# Designing a nanobody against a bacterial PTS EIIA domain

The target is a bacterial PTS EIIA type-2 domain-containing protein.

Target sequence: MKIADILTKEHIITELNSYDKKGVLDELSSFLKDKGEISNKENLLAALIEREKLGSTGIGENVAIPHAKISEIDKIITVFARSQNGVEFESLDQKPVNFIYLILAPENSVGQHLKALARISRLFNNPSLRESVLRAHETDQIYSILVDEDSKFI

Starting nanobody binder, numbered sequentially along the chain: EVQVVESGGGLVQPGGSLRLSCAASGFSKYSLIYRMGWYRQAPGNQHERVAIISLGGFKNYPDSVKGRFTISRDNAKNTGYLQMNSLKSEDTAVYYCATKYLDADFRASEYWGQGTQVTVSS

The predicted pose of the binder on its target:
Amino acid sequence: MKIADILTKEHIITELNSYDKKGVLDELSSFLKDKGEISNKENLLAALIEREKLGSTGIGENVAIPHAKISEIDKIITVFARSQNGVEFESLDQKPVNFIYLILAPENSVGQHLKALARISRLFNNPSLRESVLRAHETDQIYSILVDEDSKFI
Amino acid sequence: EVQVVESGGGLVQPGGSLRLSCAASGFSKYSLIYRMGWYRQAPGNQHERVAIISLGGFKNYPDSVKGRFTISRDNAKNTGYLQMNSLKSEDTAVYYCATKYLDADFRASEYWGQGTQVTVSS
Repeated sequence: MKIADILTKEHIITELNSYDKKGVLDELSSFLKDKGEISNKENLLAALIEREKLGSTGIGENVAIPHAKISEIDKIITVFARSQNGVEFESLDQKPVNFIYLILAPENSVGQHLKALARISRLFNNPSLRESVLRAHETDQIYSILVDEDSKFI
Repeated sequence: EVQVVESGGGLVQPGGSLRLSCAASGFSKYSLIYRMGWYRQAPGNQHERVAIISLGGFKNYPDSVKGRFTISRDNAKNTGYLQMNSLKSEDTAVYYCATKYLDADFRASEYWGQGTQVTVSS
């Protein structure tokens, strides 16, 4: 699968307002409710918080990939969000997070969501990509950077 | 049944090198090892993290080994490696491999090997 298969321009937040893990997860949940992708914000937020209790999804180098399964969706939904100043996310390397990539999967998903997680992790391990995304001004620029770099993979 | 097995430990002189291997098996095809880590324990101490490699290739080291140890993984073989260079007597410990595994429900589980002894001595 490719990033363009699971991310749309409308699911890009160019600047997060929140400064910590719970605030960011709340903001992402509100964003998806406001977009009409979910109806039960409280259920989504609870699922994301419960997943973080098993261990932070902040994987290092300013990247976090929060994820959960929820019952109300029938396809994978993703959101990319940026914070210029960084978010306290309890990351493995104890660095703040600038790049947050949310993955939501339907309850009956078997393996596609794990493939998405692996692909997104590989994409953001590129320092040049991270720098380009930080310098971008608007959603179209961010989307193009992500899709173009992703196109270099099979 | 999930198994994690370390190998490659031994006795070396100060300044020497060792390469540890961590073989993971028994995982479902609808799962992934999203983190492999090396930890060490000297007598009377608790486990100390010495290297982590996360999904996508993100690596983390404490200052005590940074620049001397290198973690890597071969996803096709579900095997992790720790290259240890410029070994010091302070590196003497039992080295454990730990894997964090995500199943199809995004549930995390952690599996530890039995450990392999590394002794750095003249």

Every structure and binding effect here is computed, not measured.

## CDR2 and the surface around target Asn125

Design 1. Weaker or stronger: the binder with Gly56→Leu and Asp103→Val?

Prediction: Much weaker. In the starting binder, Gly56 in CDR2 makes a backbone hydrogen bond to target Asn125, while Asp103 in CDR3 only grazes target Leu114. The variant cannot be placed reliably on the target, so contacts cannot explain the loss, and neither change can be singled out. The starting sequence remains the working design.

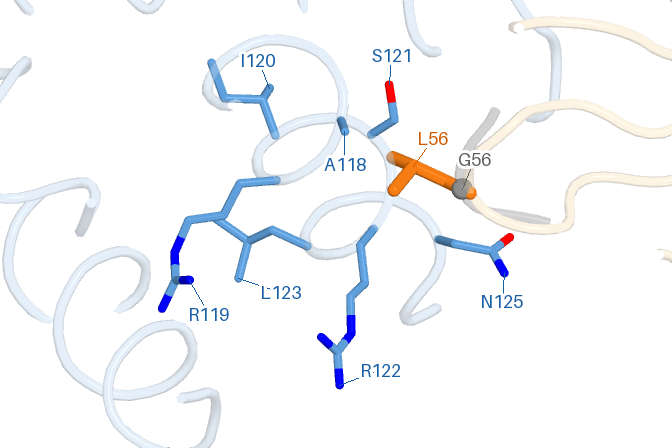
Gly56→Leu is laid onto the earlier pose near target Ser121, Arg122 and Asn125, with the old side chain gray, the new one orange and target residues blue. Here and below, any dashes link polar atoms that lie close in one sampled model; the discussion ignores those that don't recur across predictions.

Design 2. Are Leu32→Ile and Phe58→Ala bad news for binding?

Prediction: Yes, modelled binding suffers. Binder residue 32 in CDR1 rests against target Leu114 either way. In CDR2, Phe58 covers target Ile59, Gly60, Glu61, Val63, Phe124 and Asn125, whereas alanine offers only a backbone hydrogen bond to Asn125. Binder Leu55 also loses target Leu117 and Ser121. The missing ring is the likelier cause, though this pair cannot establish that. Neither change is kept.

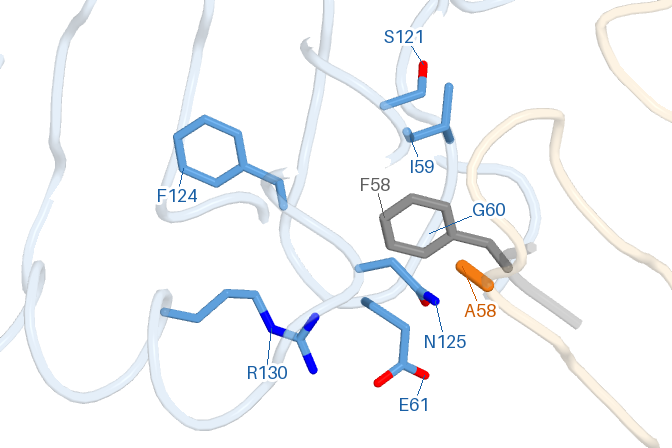
Phe58→Ala is shown with target Ile59, Glu61, Phe124 and Asn125.

Design 3. Assume Gly56→Tyr is introduced. Is binding to the target predicted to drop?

Prediction: Yes, it is predicted to drop. Tyrosine retains the backbone hydrogen bond to target Asn125 and adds packing against target Ala118, Ser121, Arg122 and Asn125. However, its binder neighbour Leu55 loses target Leu117 and Ser121. A bulky side chain may prop the loop away from this helix, making new contacts at the expense of better ones. Glycine stays.

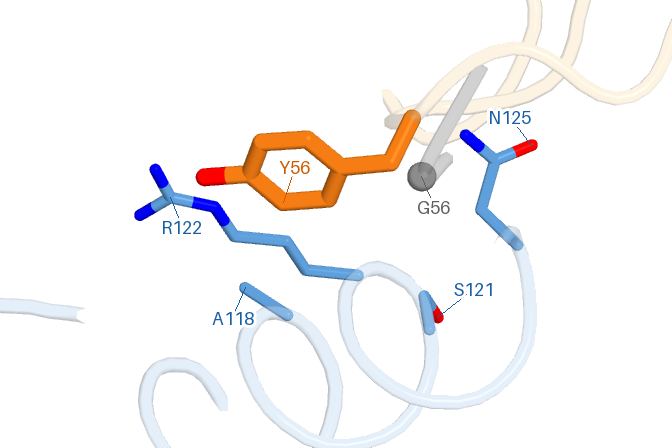
Gly56→Tyr is shown with target Ala118, Ser121, Arg122 and Asn125.

Design 4. In which direction does Phe58→Ala alone shift predicted affinity?

Prediction: Downward; affinity likely drops. Of the broad target patch under the phenylalanine, alanine reaches only Gly60. This isolates the change suspected in design 2: a methyl group apparently cannot replace a ring lying against the nonpolar side chains of target Ile59, Val63 and Phe124. The working design keeps Phe58.

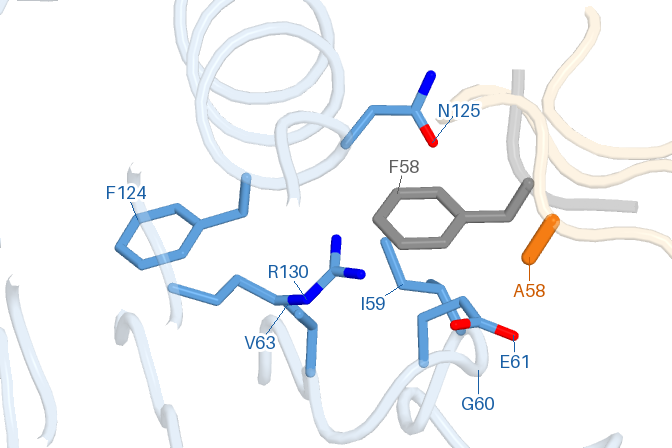
Phe58→Ala is shown with target Ile59, Gly60, Val63 and Phe124.

## CDR3 and the surface around target Lys69

Design 5. Is the binder weaker or stronger with Phe106→Asn?

Prediction: Far weaker. Binder Phe106 sits among target His67, Ala68, Lys69, His113 and Leu114, spanning a strand and a helix. Asparagine keeps only Lys69 and His113, hydrogen bonding to the latter, while binder Ala104 loses its backbone bond to that histidine. New contacts from binder Leu102 to target Leu114 and binder Ala108 to target Leu54 do not compensate. The site seems to need a large nonpolar group, and Phe106 stays.

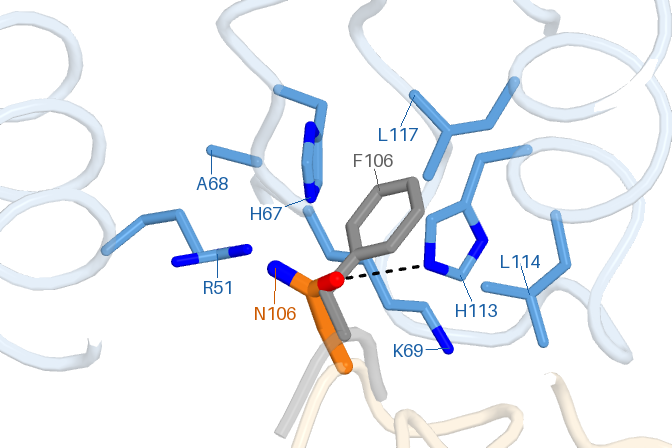
Phe106→Asn is shown with target His67, Lys69, His113 and Leu114.

Design 6. Does Asp105→Tyr spell trouble for binding?

Prediction: Yes, computed binding suffers. Binder Asp105 forms a salt bridge with target Lys69, which tyrosine merely brushes. The uncharged ring probably offers too little to replace the attraction between carboxylate and lysine. The change is dropped.

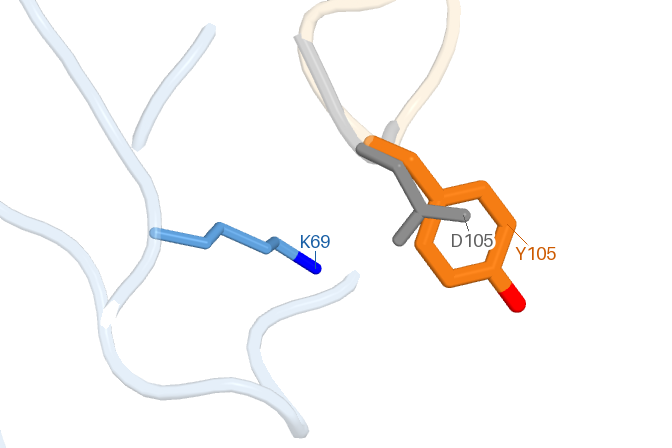
Asp105→Tyr is shown with target Lys69.

Design 7. Suppose Tyr30→Leu and Phe106→Val are introduced. Is binding expected to fall?

Prediction: Yes, it is expected to fall sharply. In CDR1, Tyr30 leans on target Val110, which leucine scarcely reaches. Binder Val106 meets target Arg51, Lys69 and His113 but gives up His67, Ala68 and Leu114. Binder Ala104 again loses its bond to target His113, despite gains at binder Leu102 and Ala108. The resemblance to design 5 suggests that a small hydrophobic residue cannot replace the ring, although Tyr30→Leu may contribute. Both changes are discarded.

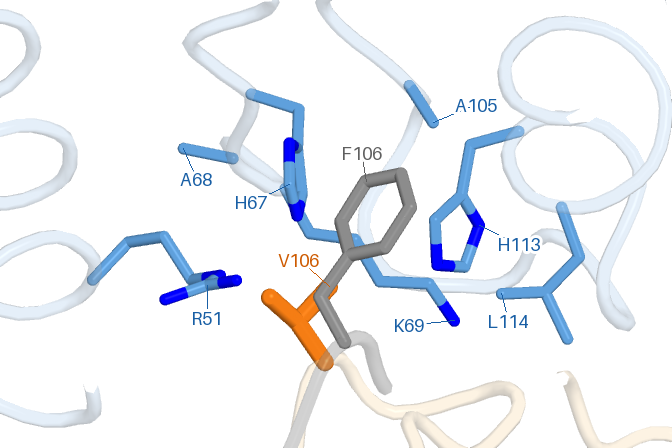
Phe106→Val is shown with target Arg51, His67, Lys69 and His113.

## Where CDR1 and CDR2 meet the target

Design 8. Which way do Tyr30→Leu and Gly56→Phe move predicted affinity?

Prediction: Downward, by a large margin. Phenylalanine behaves like the tyrosine in design 3: it lies along the target helix and keeps the backbone bond, while binder Leu55 loses target Leu117 and Ser121. CDR1 loosens too, with Leu30 hardly touching target Val110 and binder Leu32 losing target Leu114. Both loops plausibly contribute, and the working design is unchanged.

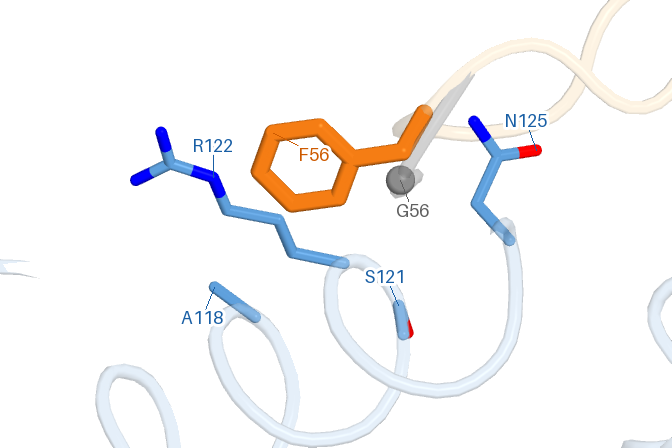
Gly56→Phe is shown with target Ala118, Ser121, Arg122 and Asn125.

Design 9. Weaker or stronger: the binder with Tyr34→Phe?

Prediction: Stronger. Tyr34 in CDR1 only skims target Arg51, whereas phenylalanine settles against target Ile59, Ile65 and His67. Binder Lys100 also gains a hydrogen bond to the backbone of target Leu54. Burying a hydroxyl without a partner is costly, so removing it probably lets the ring enter this largely nonpolar patch. Phe34 joins the working design.

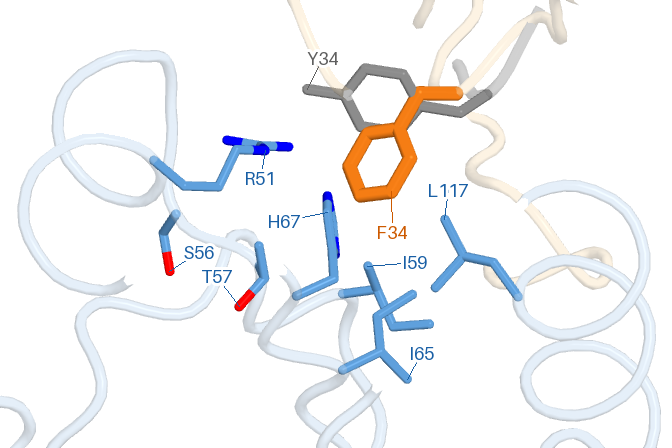
Tyr34→Phe is shown with target Arg51, Ile59, Ile65 and His67.

Design 10. Are Ser54→Ala and Leu55→Ile bad news for binding?

Prediction: No, good news: modelled binding rises. In CDR2, Ser54 makes only glancing contact with target Ile59 and Leu92, while alanine packs against that isoleucine. Binder Ile55 retains leucine's contacts with target Leu117, Ala118 and Ser121 and also reaches Ile59. Shedding a hydroxyl and moving a branch may each improve the nonpolar fit, but their shares cannot be separated. Both changes join the working design.

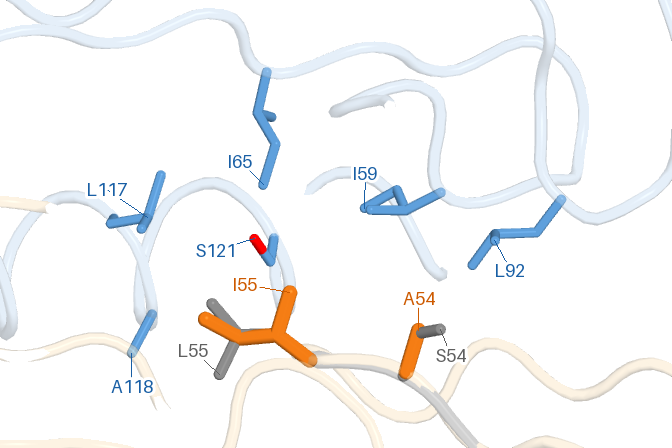
Ser54→Ala and Leu55→Ile are shown with target Ile59, Leu117, Ala118 and Ser121.

## CDR1 and CDR3 around target His67 and Leu114

Design 11. Assume Leu102→Val is introduced. Is binding predicted to drop?

Prediction: No, it is predicted to stay about level. Leu102 in CDR3 rests on target His67, while the shorter valine only brushes it and target Arg51, Leu114 and Leu117. Meanwhile, binder Leu32 gains target Leu117, and binder Phe106 gains target Ile103 and Ala105, perhaps offsetting the loss. Leucine stays.

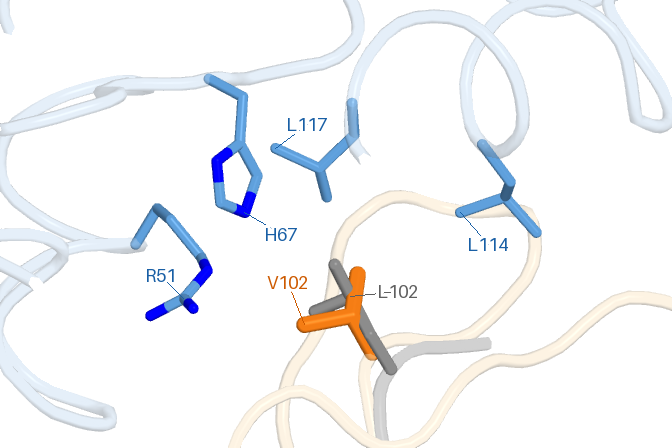
Leu102→Val is shown with target Arg51, His67, Leu114 and Leu117.

Design 12. In which direction does Leu32→Ile shift predicted affinity?

Prediction: Neither direction; affinity is likely unchanged. Both isomers lie against target Leu114, which seems to accept either shape. Binder Phe58 gains target Ser121, and binder Tyr30 loses target Gly111. The result further points to Phe58→Ala as the costly change in design 2. Isoleucine is not adopted.

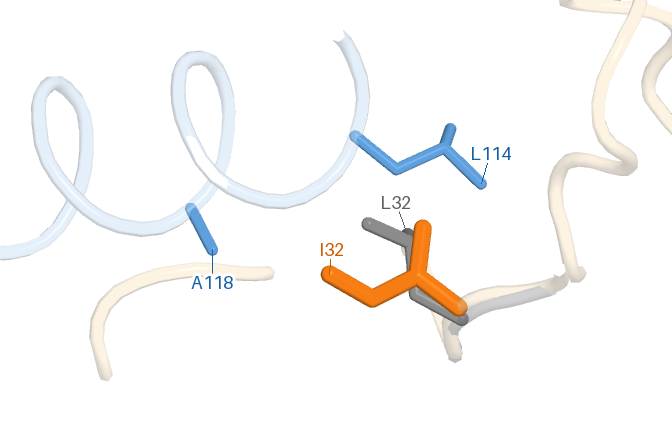
Leu32→Ile is shown with target Leu114 and Ala118.

Design 13. Is the binder weaker or stronger with Ala104→Ser?

Prediction: Neither. This CDR3 residue hydrogen bonds to target Lys69 and His113 through its backbone, and serine preserves both bonds, which probably explains the tolerance. Binder Tyr30 loses target Gly111 at no evident cost. The working design keeps alanine.

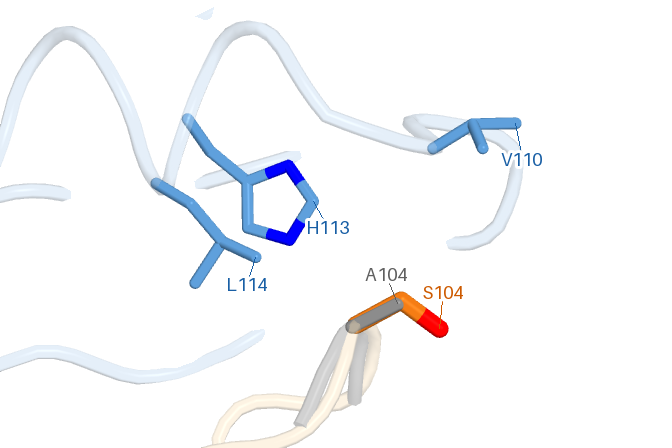
Ala104→Ser is shown with target Val110, His113 and Leu114.

Design 14. Do Leu32→Ile and Arg35→Tyr spell trouble for binding?

Prediction: No, computed binding is about the same. Binder Ile32 still meets target Leu114, and tyrosine at CDR1 position 35 lies against target Leu92 as arginine does. Binder Ile52 also picks up that leucine, while binder Tyr30 loses target Gly111. Position 35 appears to supply packing surface more than charge. Neither change is carried forward.

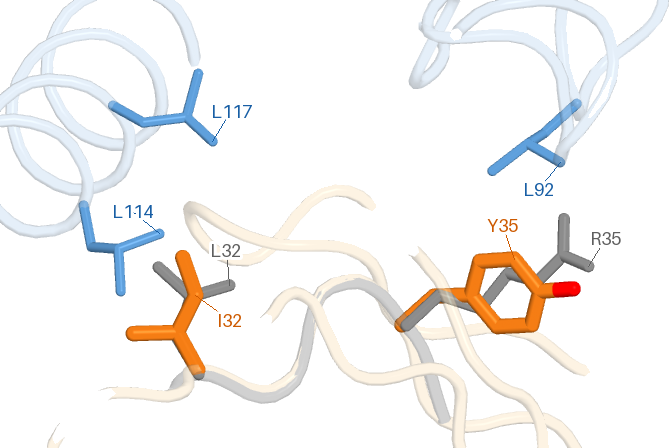
Leu32→Ile and Arg35→Tyr are shown with target Leu92, Leu114 and Leu117.

Design 15. Suppose Leu32→His and Asp105→Phe are introduced. Is binding expected to fall?

Prediction: Yes, it is expected to fall steeply. Histidine still contacts target Leu114, but phenylalanine forfeits the salt bridge to target Lys69. Added packing by binder Phe58 and Leu102 does not make up for the pair. The lost charge echoes design 6, and polar histidine may suit the target leucine poorly, though that change is not tested alone. Both are discarded.

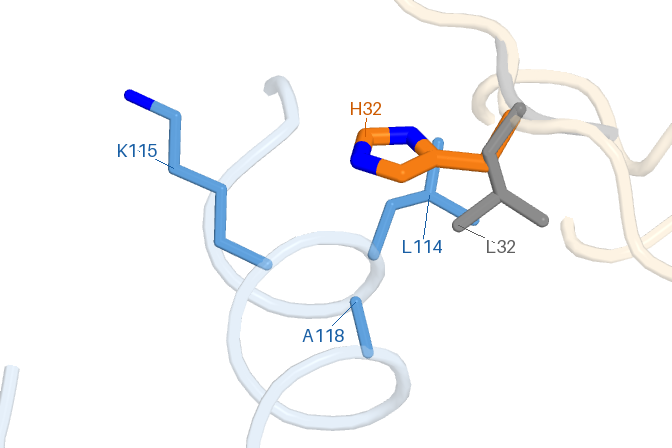
Leu32→His is shown with target Leu114, Lys115 and Ala118.

Design 16. Which way does Phe34→Leu move predicted affinity?

Prediction: Downward; affinity likely drops. In the working design, Phe34 contacts target Thr57, Ile59, Ile65 and His67, whereas leucine only grazes target Arg51 and Leu117. Binder Ala54 loses target Ile59 and binder Ile55 loses target Leu117, although binder Leu32 and Leu102 gain contacts. Together with design 9, this suggests that the site prefers a flat ring without a hydroxyl. Phe34 stays.

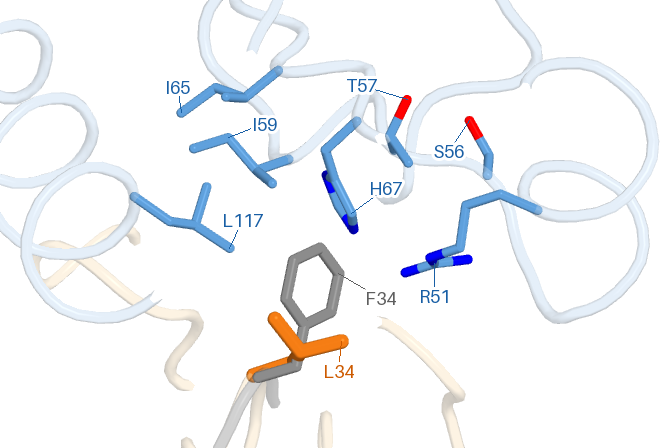
Phe34→Leu is shown with target Thr57, Ile59, Ile65 and His67.

Design 17. Weaker or stronger: the binder with Leu102→Val and Ala104→Ser?

Prediction: Neither. Serine maintains the backbone bonds to target Lys69 and His113. Valine eases off target His67, while binder Leu32 and Phe106 make the same gains as in design 11. Two individually neutral changes remain neutral together, and neither is kept.

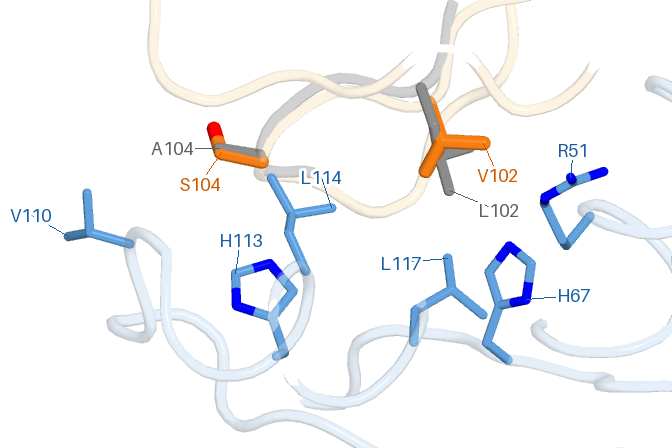
Leu102→Val and Ala104→Ser are shown with target His67, His113 and Leu114.

## The whole interface

The best overall is design 10, which carries Tyr34→Phe, Ser54→Ala and Leu55→Ile. It is predicted to bind far better than the starting nanobody, and its interface is modelled with confidence.

Final sequence: EVQVVESGGGLVQPGGSLRLSCAASGFSKYSLIFRMGWYRQAPGNQHERVAIIAIGGFKNYPDSVKGRFTISRDNAKNTGYLQMNSLKSEDTAVYYCATKYLDADFRASEYWGQGTQVTVSS

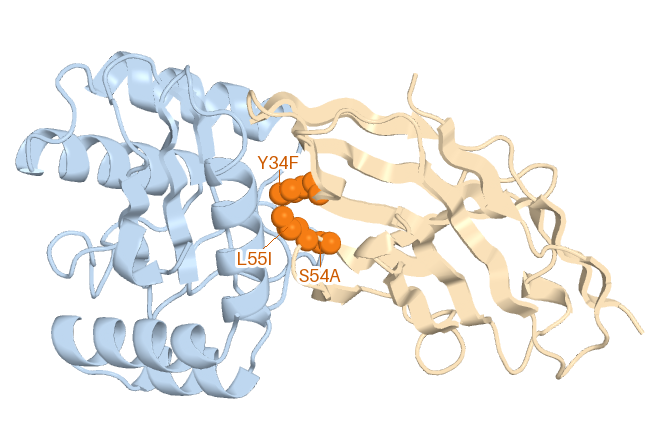
The final complex has the target pale blue and the binder pale orange, with side chains that differ from the start as orange spheres.

The predictions favor phenylalanine in each binder loop: Phe34 against target Ile59, Ile65 and His67; Phe58 across the patch containing target Val63 and Phe124; and Phe106 between target His67 and Leu114. They also favor nonpolar packing around target Ile59, to which binder Ala54 and Ile55 contribute as a pair.

Among polar contacts, they favor an acidic side chain at binder position 105, facing target Lys69. Binder Gly56 and Ala104 hydrogen bond through their backbones, with glycine preferred at 56 and either alanine or serine accepted at 104. There is also room for isoleucine at 32, valine at 102 and, at least alongside Ile32, tyrosine at 35.

The predictions argue against shrinking any of the three rings, restoring the hydroxyl at binder position 34, trading Asp105 for an aromatic residue, or adding bulk at 56, where new contacts come at the expense of the neighbouring residue's packing.